# Editing a helical minibinder against bacterial thioredoxin

The binder covered a surface of bacterial thioredoxin formed mostly by loops around the active site, where exposed tryptophan, methionine and proline side chains lie among backbone groups available for hydrogen bonding. A strand and a lysine-bearing helix border this patch.

Target sequence: MIEFTDDNFDREVIKSDKPVLVDFWAEWCAPCRMISPIIEEIAKEYEGKIKVGKLNVETYPDIASRYSIMSIPTLLIFKDGKVEDQIIGTVPKKKIKKKLESL

Starting binder, 86 residues in three helices: SDPRRRWRIFRRFNRAFNDELARVYEYLAERDDDDDEDEYELIVLRVQLRILRRMLEESDEEDRPYIREFIRRVRRQIREVERRRR

All structures and binding outcomes described here are computational predictions, and none comes from an assay. Each round applied edits to the best binder so far, called the parent sequence.

## Round 1: isoleucine 9 to valine, tyrosine 40 to histidine

With these two edits, predicted binding was weaker than for the starting sequence. Position 9, in the first helix, made no steady target contact in either form. Tyr40, in the second, had rested against target Lys95, a contact the smaller histidine did not keep. Other contacts rearranged too, including the loss of a salt bridge from binder Arg11 to target Glu58, so the cost may not have been purely local.

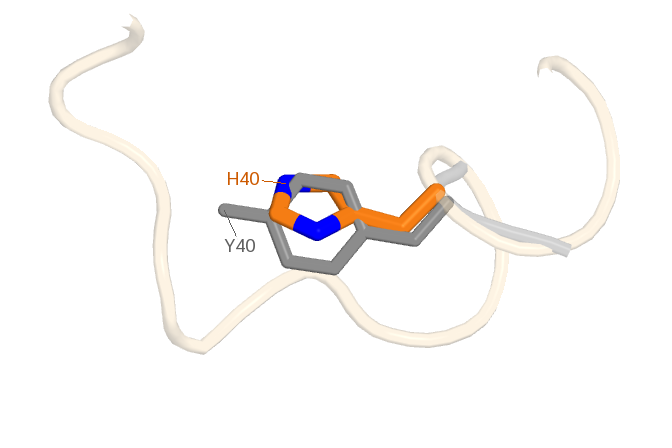
Tyrosine 40 to histidine, with the old side chain gray and the new one orange; target residues, blue in close-ups, are too distant to appear here. Only one of the repeated predictions is pictured each time, with dashes for its possible hydrogen bonds; a bond that most other predictions lack is treated as absent in the text.

## Round 2: asparagine 14 to leucine, aspartate 32 to glycine

This pair underperformed badly in silico, and the binder could not be placed reliably. In the parent, Asn14 of the first helix lay against target Trp28 and Ser71 and hydrogen-bonded to the backbone of target Met70 and Ile72. Leucine's side chain cannot form such bonds. Glycine also removed the loop carboxylate that paired with target Lys94, so either edit could have contributed.

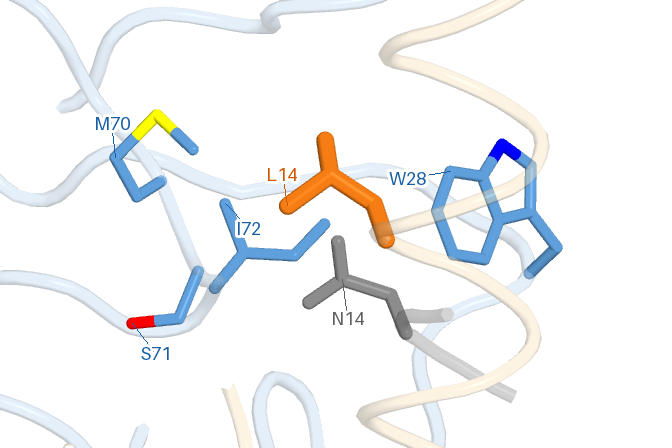
Asparagine 14 to leucine, with target Trp28, Met70, Ser71 and Ile72.

## Round 3: arginine 11 to lysine, asparagine 14 to leucine

Computed binding went down sharply, again without a dependable pose. Arg11, in the first helix, had touched target Trp28 and paired with target Glu58. Because lysine preserved its charge and the leucine edit recurred from round 2, losing the Asn14 amide was the likelier cause.

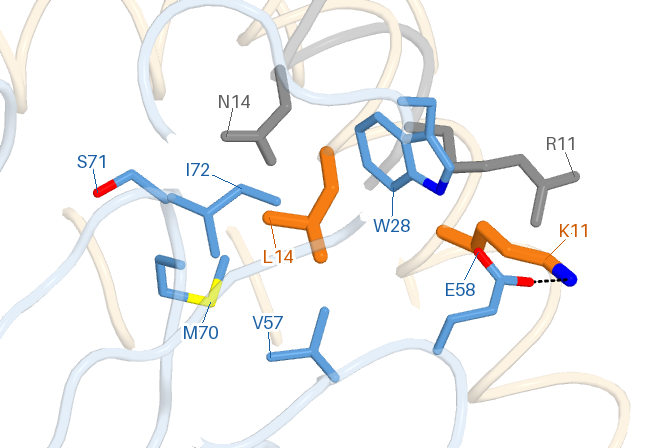
Arginine 11 to lysine and asparagine 14 to leucine, with target Trp28, Glu58, Met70 and Ile72.

## Round 4: phenylalanine 13 to valine, aspartate 34 to tryptophan, glutamine 48 to tyrosine

The variant was far inferior by the score. Valine gave up the first helix's glancing Phe13 contact with target Met70 and Ser71. In the second helix, Tyr48 lay against both, exchanging a hydrogen bond to Ser71 for one to the Met70 backbone. In the binder's loop, Trp34 reached target Pro92 and Lys95, but the salt bridges to target Lys98 and Lys94 disappeared. The added aromatic contact apparently did not repay these losses.

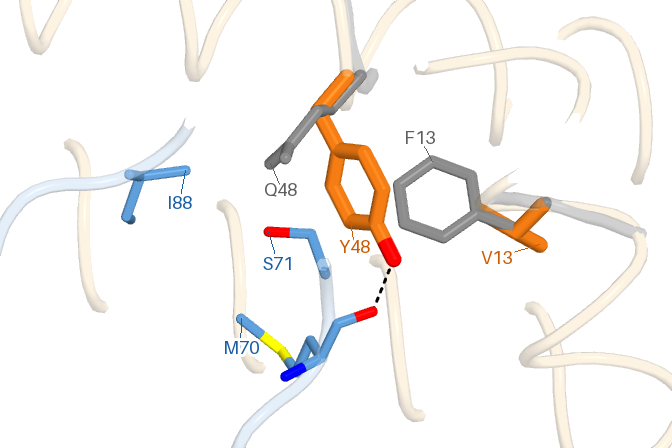
Glutamine 48 to tyrosine and phenylalanine 13 to valine, with target Met70, Ser71 and Ile88.

## Round 5: phenylalanine 13 to leucine, phenylalanine 70 to glutamate

Predicted binding was much weaker, and no trustworthy complex emerged. Binder Phe70, in the third helix, had covered target Met70, which binder Phe13 also grazed. A carboxylate is a poor partner for methionine's nonpolar side chain, which may explain the decline, although both rings were removed together.

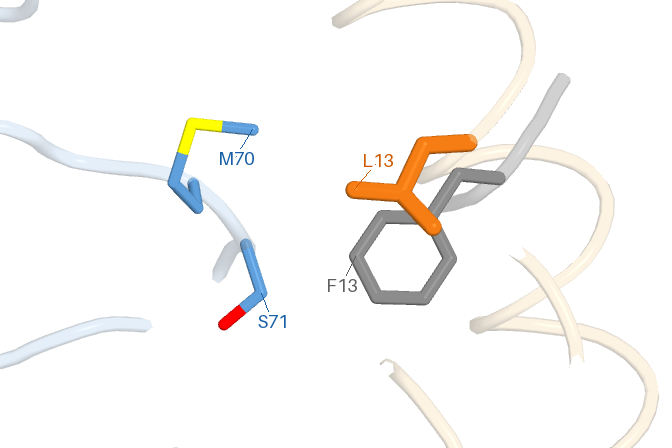
Phenylalanine 13 to leucine, with target Met70 and Ser71.

## Round 6: phenylalanine 17 to tyrosine, tyrosine 25 to methionine, tyrosine 40 to tryptophan

These edits underperformed in silico, leaving the starting sequence as parent. In the first helix, Tyr17 kept target Ser71 but lost Gly89, while Met25 kept target Thr90 but lost Val91 and Pro92. Trp40 left target Lys95 and only brushed Val91. Salt bridges to target Lys94 and Lys99 also went, suggesting that this end of the interface had loosened.

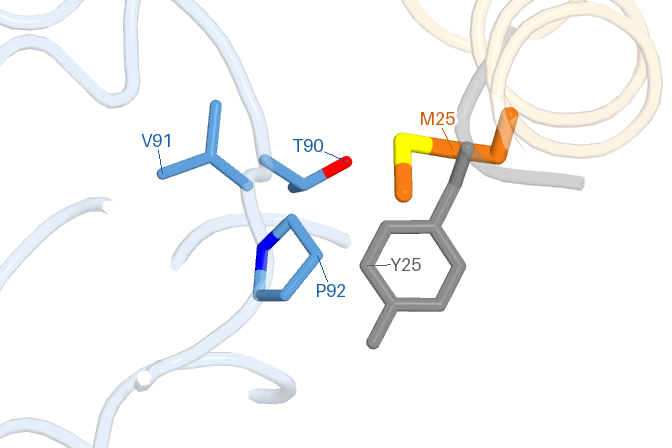
Tyrosine 25 to methionine, with target Thr90, Val91 and Pro92.

## Round 7: phenylalanine 13 to tyrosine, valine 44 to isoleucine, leucine 45 to arginine

This combination outperformed the start in silico and became the parent sequence. Where Phe13 had scarcely reached target Met70, Tyr13 lay against it and hydrogen-bonded to its backbone, offering both a ring and a hydroxyl to the exposed loop. In the second helix, Ile44 stayed on target Ile88, and Arg45 made only marginal contacts.

The binder also shifted. Its Trp7 gained target Trp28 and its Asn18 bonded to the backbone of target Ile72, while the Arg11 salt bridge and the bond from Asn14 to target Met70 were lost. Tyr13 offered a plausible explanation for the gain, but was not tested alone.

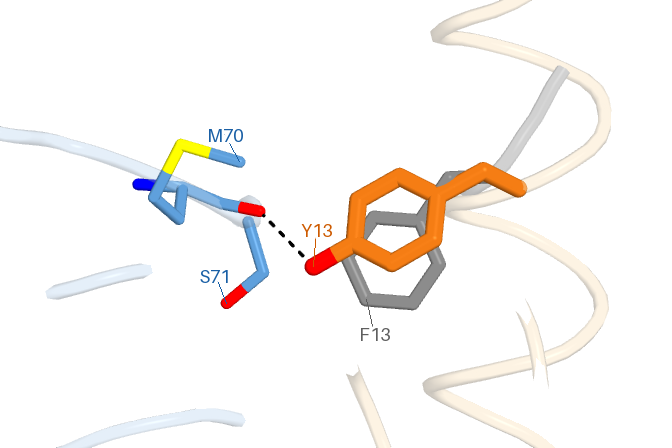
Phenylalanine 13 to tyrosine, with target Met70 and Ser71.

## Round 8: asparagine 18 to methionine, valine 74 to tryptophan

Computed binding fell far below that of the new parent. Met18, in the first helix, touched target Trp28, Cys29 and Pro31 but could not keep the hydrogen bond to the Ile72 backbone. Trp74, in the third helix, reached target Ser71 as well as Met70, and the pose moved. The missing bond, the added bulk or both may have been responsible.

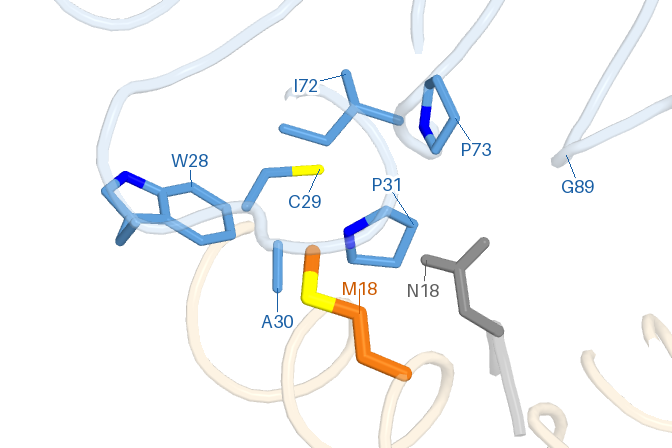
Asparagine 18 to methionine, with target Trp28, Cys29, Pro31 and Ile72.

## Round 9: asparagine 18 to aspartate, arginine 73 to leucine

The result was greatly inferior by the score. Leu73, in the third helix, stayed against target Met70. Asp18 still touched target Pro31 but lost the bond to the Ile72 backbone, and new hydrogen bonds from the second helix did not compensate. Aspartate resembles asparagine in shape but is charged and lacks a side-chain donor, which suggested that this site needed the amide.

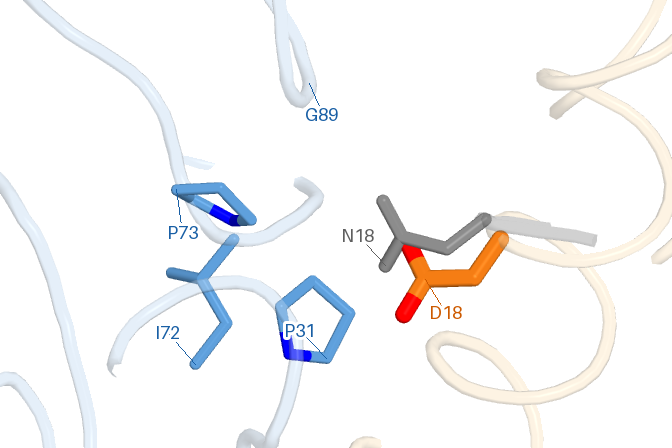
Asparagine 18 to aspartate, with target Pro31, Ile72, Pro73 and Gly89.

## Round 10: tyrosine 13 to phenylalanine, asparagine 14 to glutamine, phenylalanine 17 to alanine

Together these edits were expected to hurt binding severely. Phe13 lacked the hydroxyl that had bonded to target Met70, the longer Gln14 bonded to the backbone of target Ile69 instead of Ile72, and Ala17 no longer reached target Ser71 or Ile88. The pose shifted, plausibly because neighbouring anchors on the first helix changed at once.

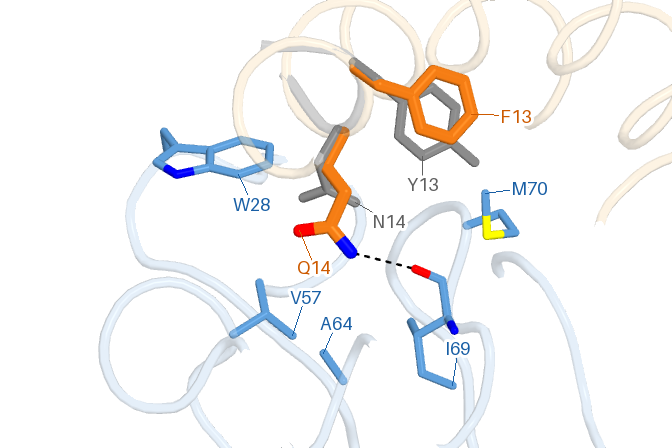
Asparagine 14 to glutamine and tyrosine 13 to phenylalanine, with target Trp28, Ile69 and Met70.

## Round 11: arginine 11 to isoleucine, glutamine 48 to lysine, glutamine 77 to valine

Predicted binding was far weaker, and the binder's position was uncertain. In the parent, Arg11 lay against target Trp28 and Gln48 skimmed target Met70 and Ser71. Gln77, in the third helix, touched target Met70 and made a hydrogen bond to the Ser68 backbone that valine cannot reproduce. The individual effects could not be separated.

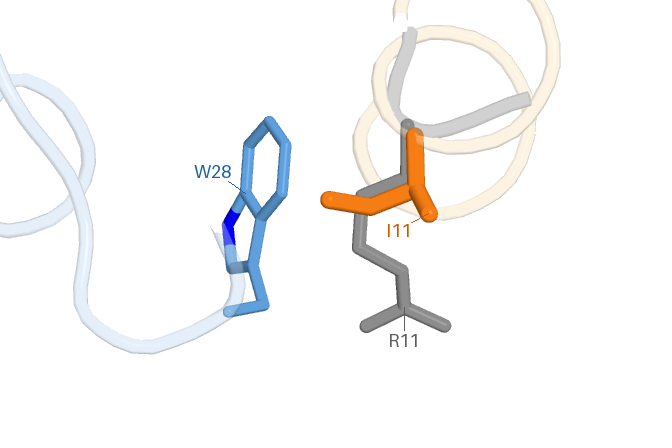
Arginine 11 to isoleucine, overlaid on the parent's pose beside target Trp28.

## Round 12: arginine 11 to tyrosine, leucine 21 to lysine, arginine 73 to leucine

This set underperformed by a wide margin in silico and gave no reliable structure of the complex. The original residues had touched target Trp28, Ile88 and Met70, respectively. Lysine at position 21, in the first helix, would bring a charge against nonpolar target Ile88, a possible penalty alongside the loss of binder Arg11.

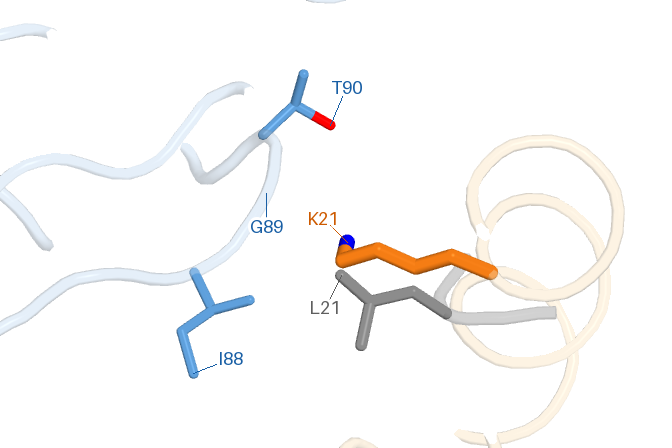
Leucine 21 to lysine, with target Ile88, Gly89 and Thr90.

## Round 13: glutamate 41 to valine, arginine 73 to glutamine

Computed binding went down. Glu41, in the second helix, had hydrogen-bonded to Gln86 on the target's strand, whereas valine hardly reached it. Gln73 retained contact with target Met70. The lost bond was the visible change, though a cost from glutamine could not be excluded.

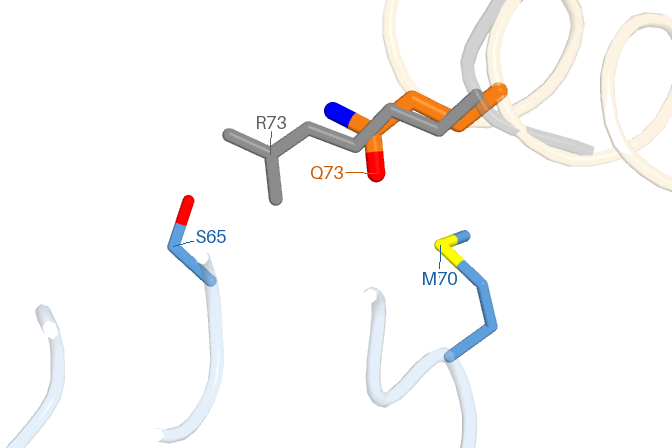
Arginine 73 to glutamine, with target Ser65 and Met70.

## Round 14: tryptophan 7 to arginine, tyrosine 25 to phenylalanine, glutamate 41 to asparagine

By the score, this variant was far inferior to the parent. The broad Trp7 ring, early in the first helix, had covered target Trp28, Val57 and Glu58, while arginine merely grazed the last. Phe25 lost the hydrogen bond to the backbone of target Ile88, and the shorter Asn41 lost target Gln86. Each edit removed an interaction, so all may have contributed.

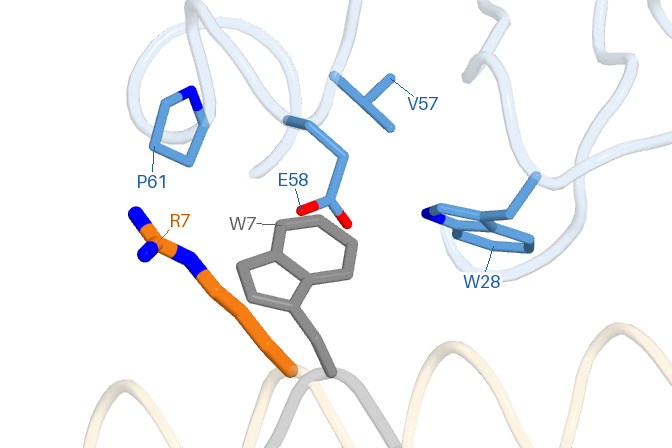
Tryptophan 7 to arginine, with target Trp28, Val57, Glu58 and Pro61.

## Round 15: phenylalanine 10 to valine, asparagine 14 to leucine

Predicted binding weakened greatly, with no credible placement of the binder. Phe10, in the first helix, had spanned target Trp28, Met70 and Ser71, a reach valine probably could not match. Leucine again removed the amide that bonded to target Ile72. Every Leu14 variant so far had lost its pose, implicating that edit without isolating it.

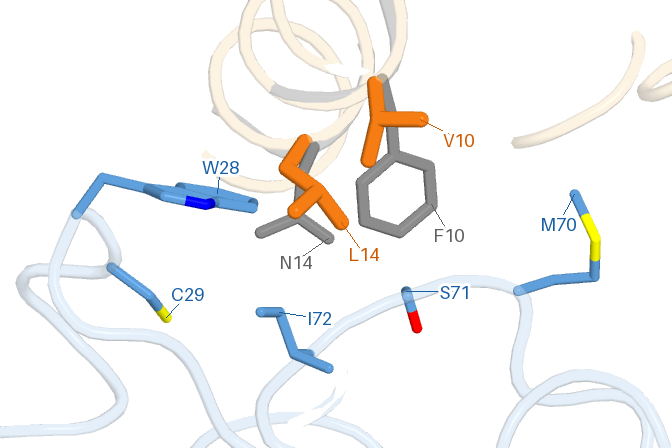
Asparagine 14 to leucine and phenylalanine 10 to valine, overlaid on the parent's pose with target Trp28, Met70, Ser71 and Ile72.

## Round 16: tyrosine 40 to histidine, arginine 73 to leucine

Computed binding went up, and both edits entered the parent sequence. Unlike in round 1, Tyr40 had no steady target contact to lose, and histidine made none. Leu73 remained against target Met70, while binder Gln48 regained a hydrogen bond to target Ser71.

Leucine may suit methionine better than arginine or glutamine does. If so, its companion edits probably caused the declines in rounds 9 and 12, although His40 may also have contributed here.

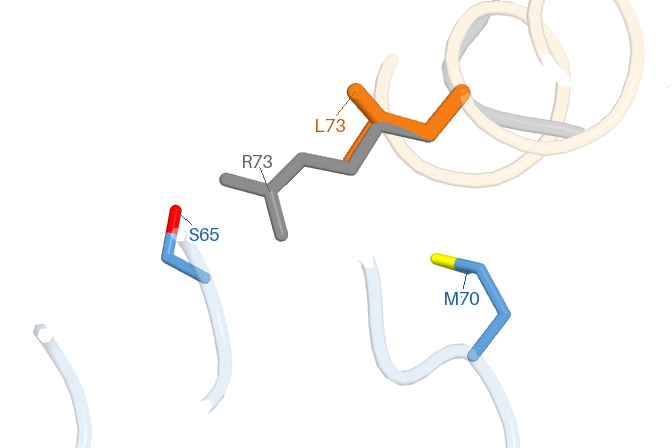
Arginine 73 to leucine, with target Ser65 and Met70.

## Round 17: arginine 11 to phenylalanine, glutamine 48 to methionine

This pair was expected to hurt binding greatly and was not kept. Phe11 still touched target Trp28, but Met48 traded the hydrogen bond to target Ser71 for nonpolar contact with Ile88. Binder Asn14 also moved its packing from target Ile72 to Ser71. Losing either polar side chain could have mattered.

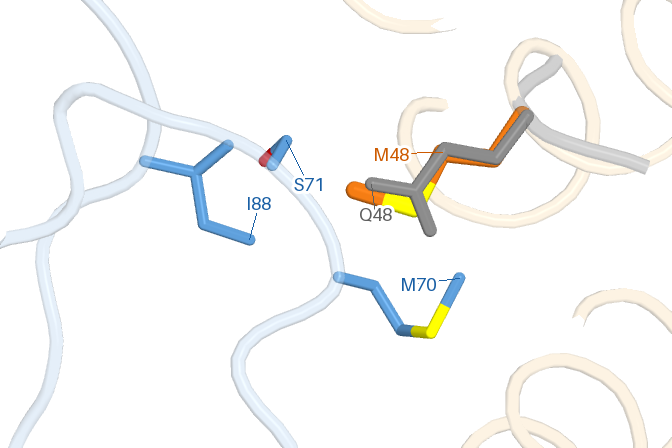
Glutamine 48 to methionine, with target Met70, Ser71 and Ile88.

## The final design and the target's preferences

The best design came from round 16 and was far superior to the start by the score. It carried phenylalanine 13 to tyrosine, tyrosine 40 to histidine, valine 44 to isoleucine, leucine 45 to arginine and arginine 73 to leucine.

Final sequence: SDPRRRWRIFRRYNRAFNDELARVYEYLAERDDDDDEDEHELIIRRVQLRILRRMLEESDEEDRPYIREFIRLVRRQIREVERRRR

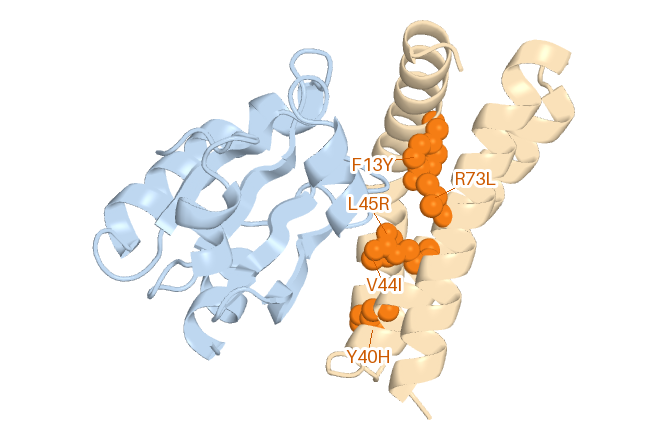
The final complex, with the target pale blue, the binder pale orange and side chains that differ from the start as orange spheres.

Because edits always came in groups, the preferences at single positions are inferences. The predictions favored a first helix that hydrogen-bonded to exposed target backbone: Asn14 and Asn18 to target Ile72, Tyr13 to target Met70, and Tyr25 to target Ile88. Around these bonds they favored aromatic Trp7 and Phe10, together with Arg11, against target Trp28, and nonpolar Phe17, Leu21 and Ile44 over target Ile88 and Gly89.

The favored third helix surrounded target Met70 with nonpolar Phe70, Leu73 and Val74, while its Gln77 bonded to the backbone of target Ser68. The second helix supplied polar partners: Glu37 for target Lys99, Glu41 and Arg45 for target Gln86, and Gln48 for target Ser71.

The predictions disfavored variants that replaced either asparagine or Arg11, shrank the interface rings, removed the bonding tyrosine hydroxyls, or put charge at binder positions 21 or 70. They also argued against giving up a well-placed hydrogen bond for more nonpolar contact.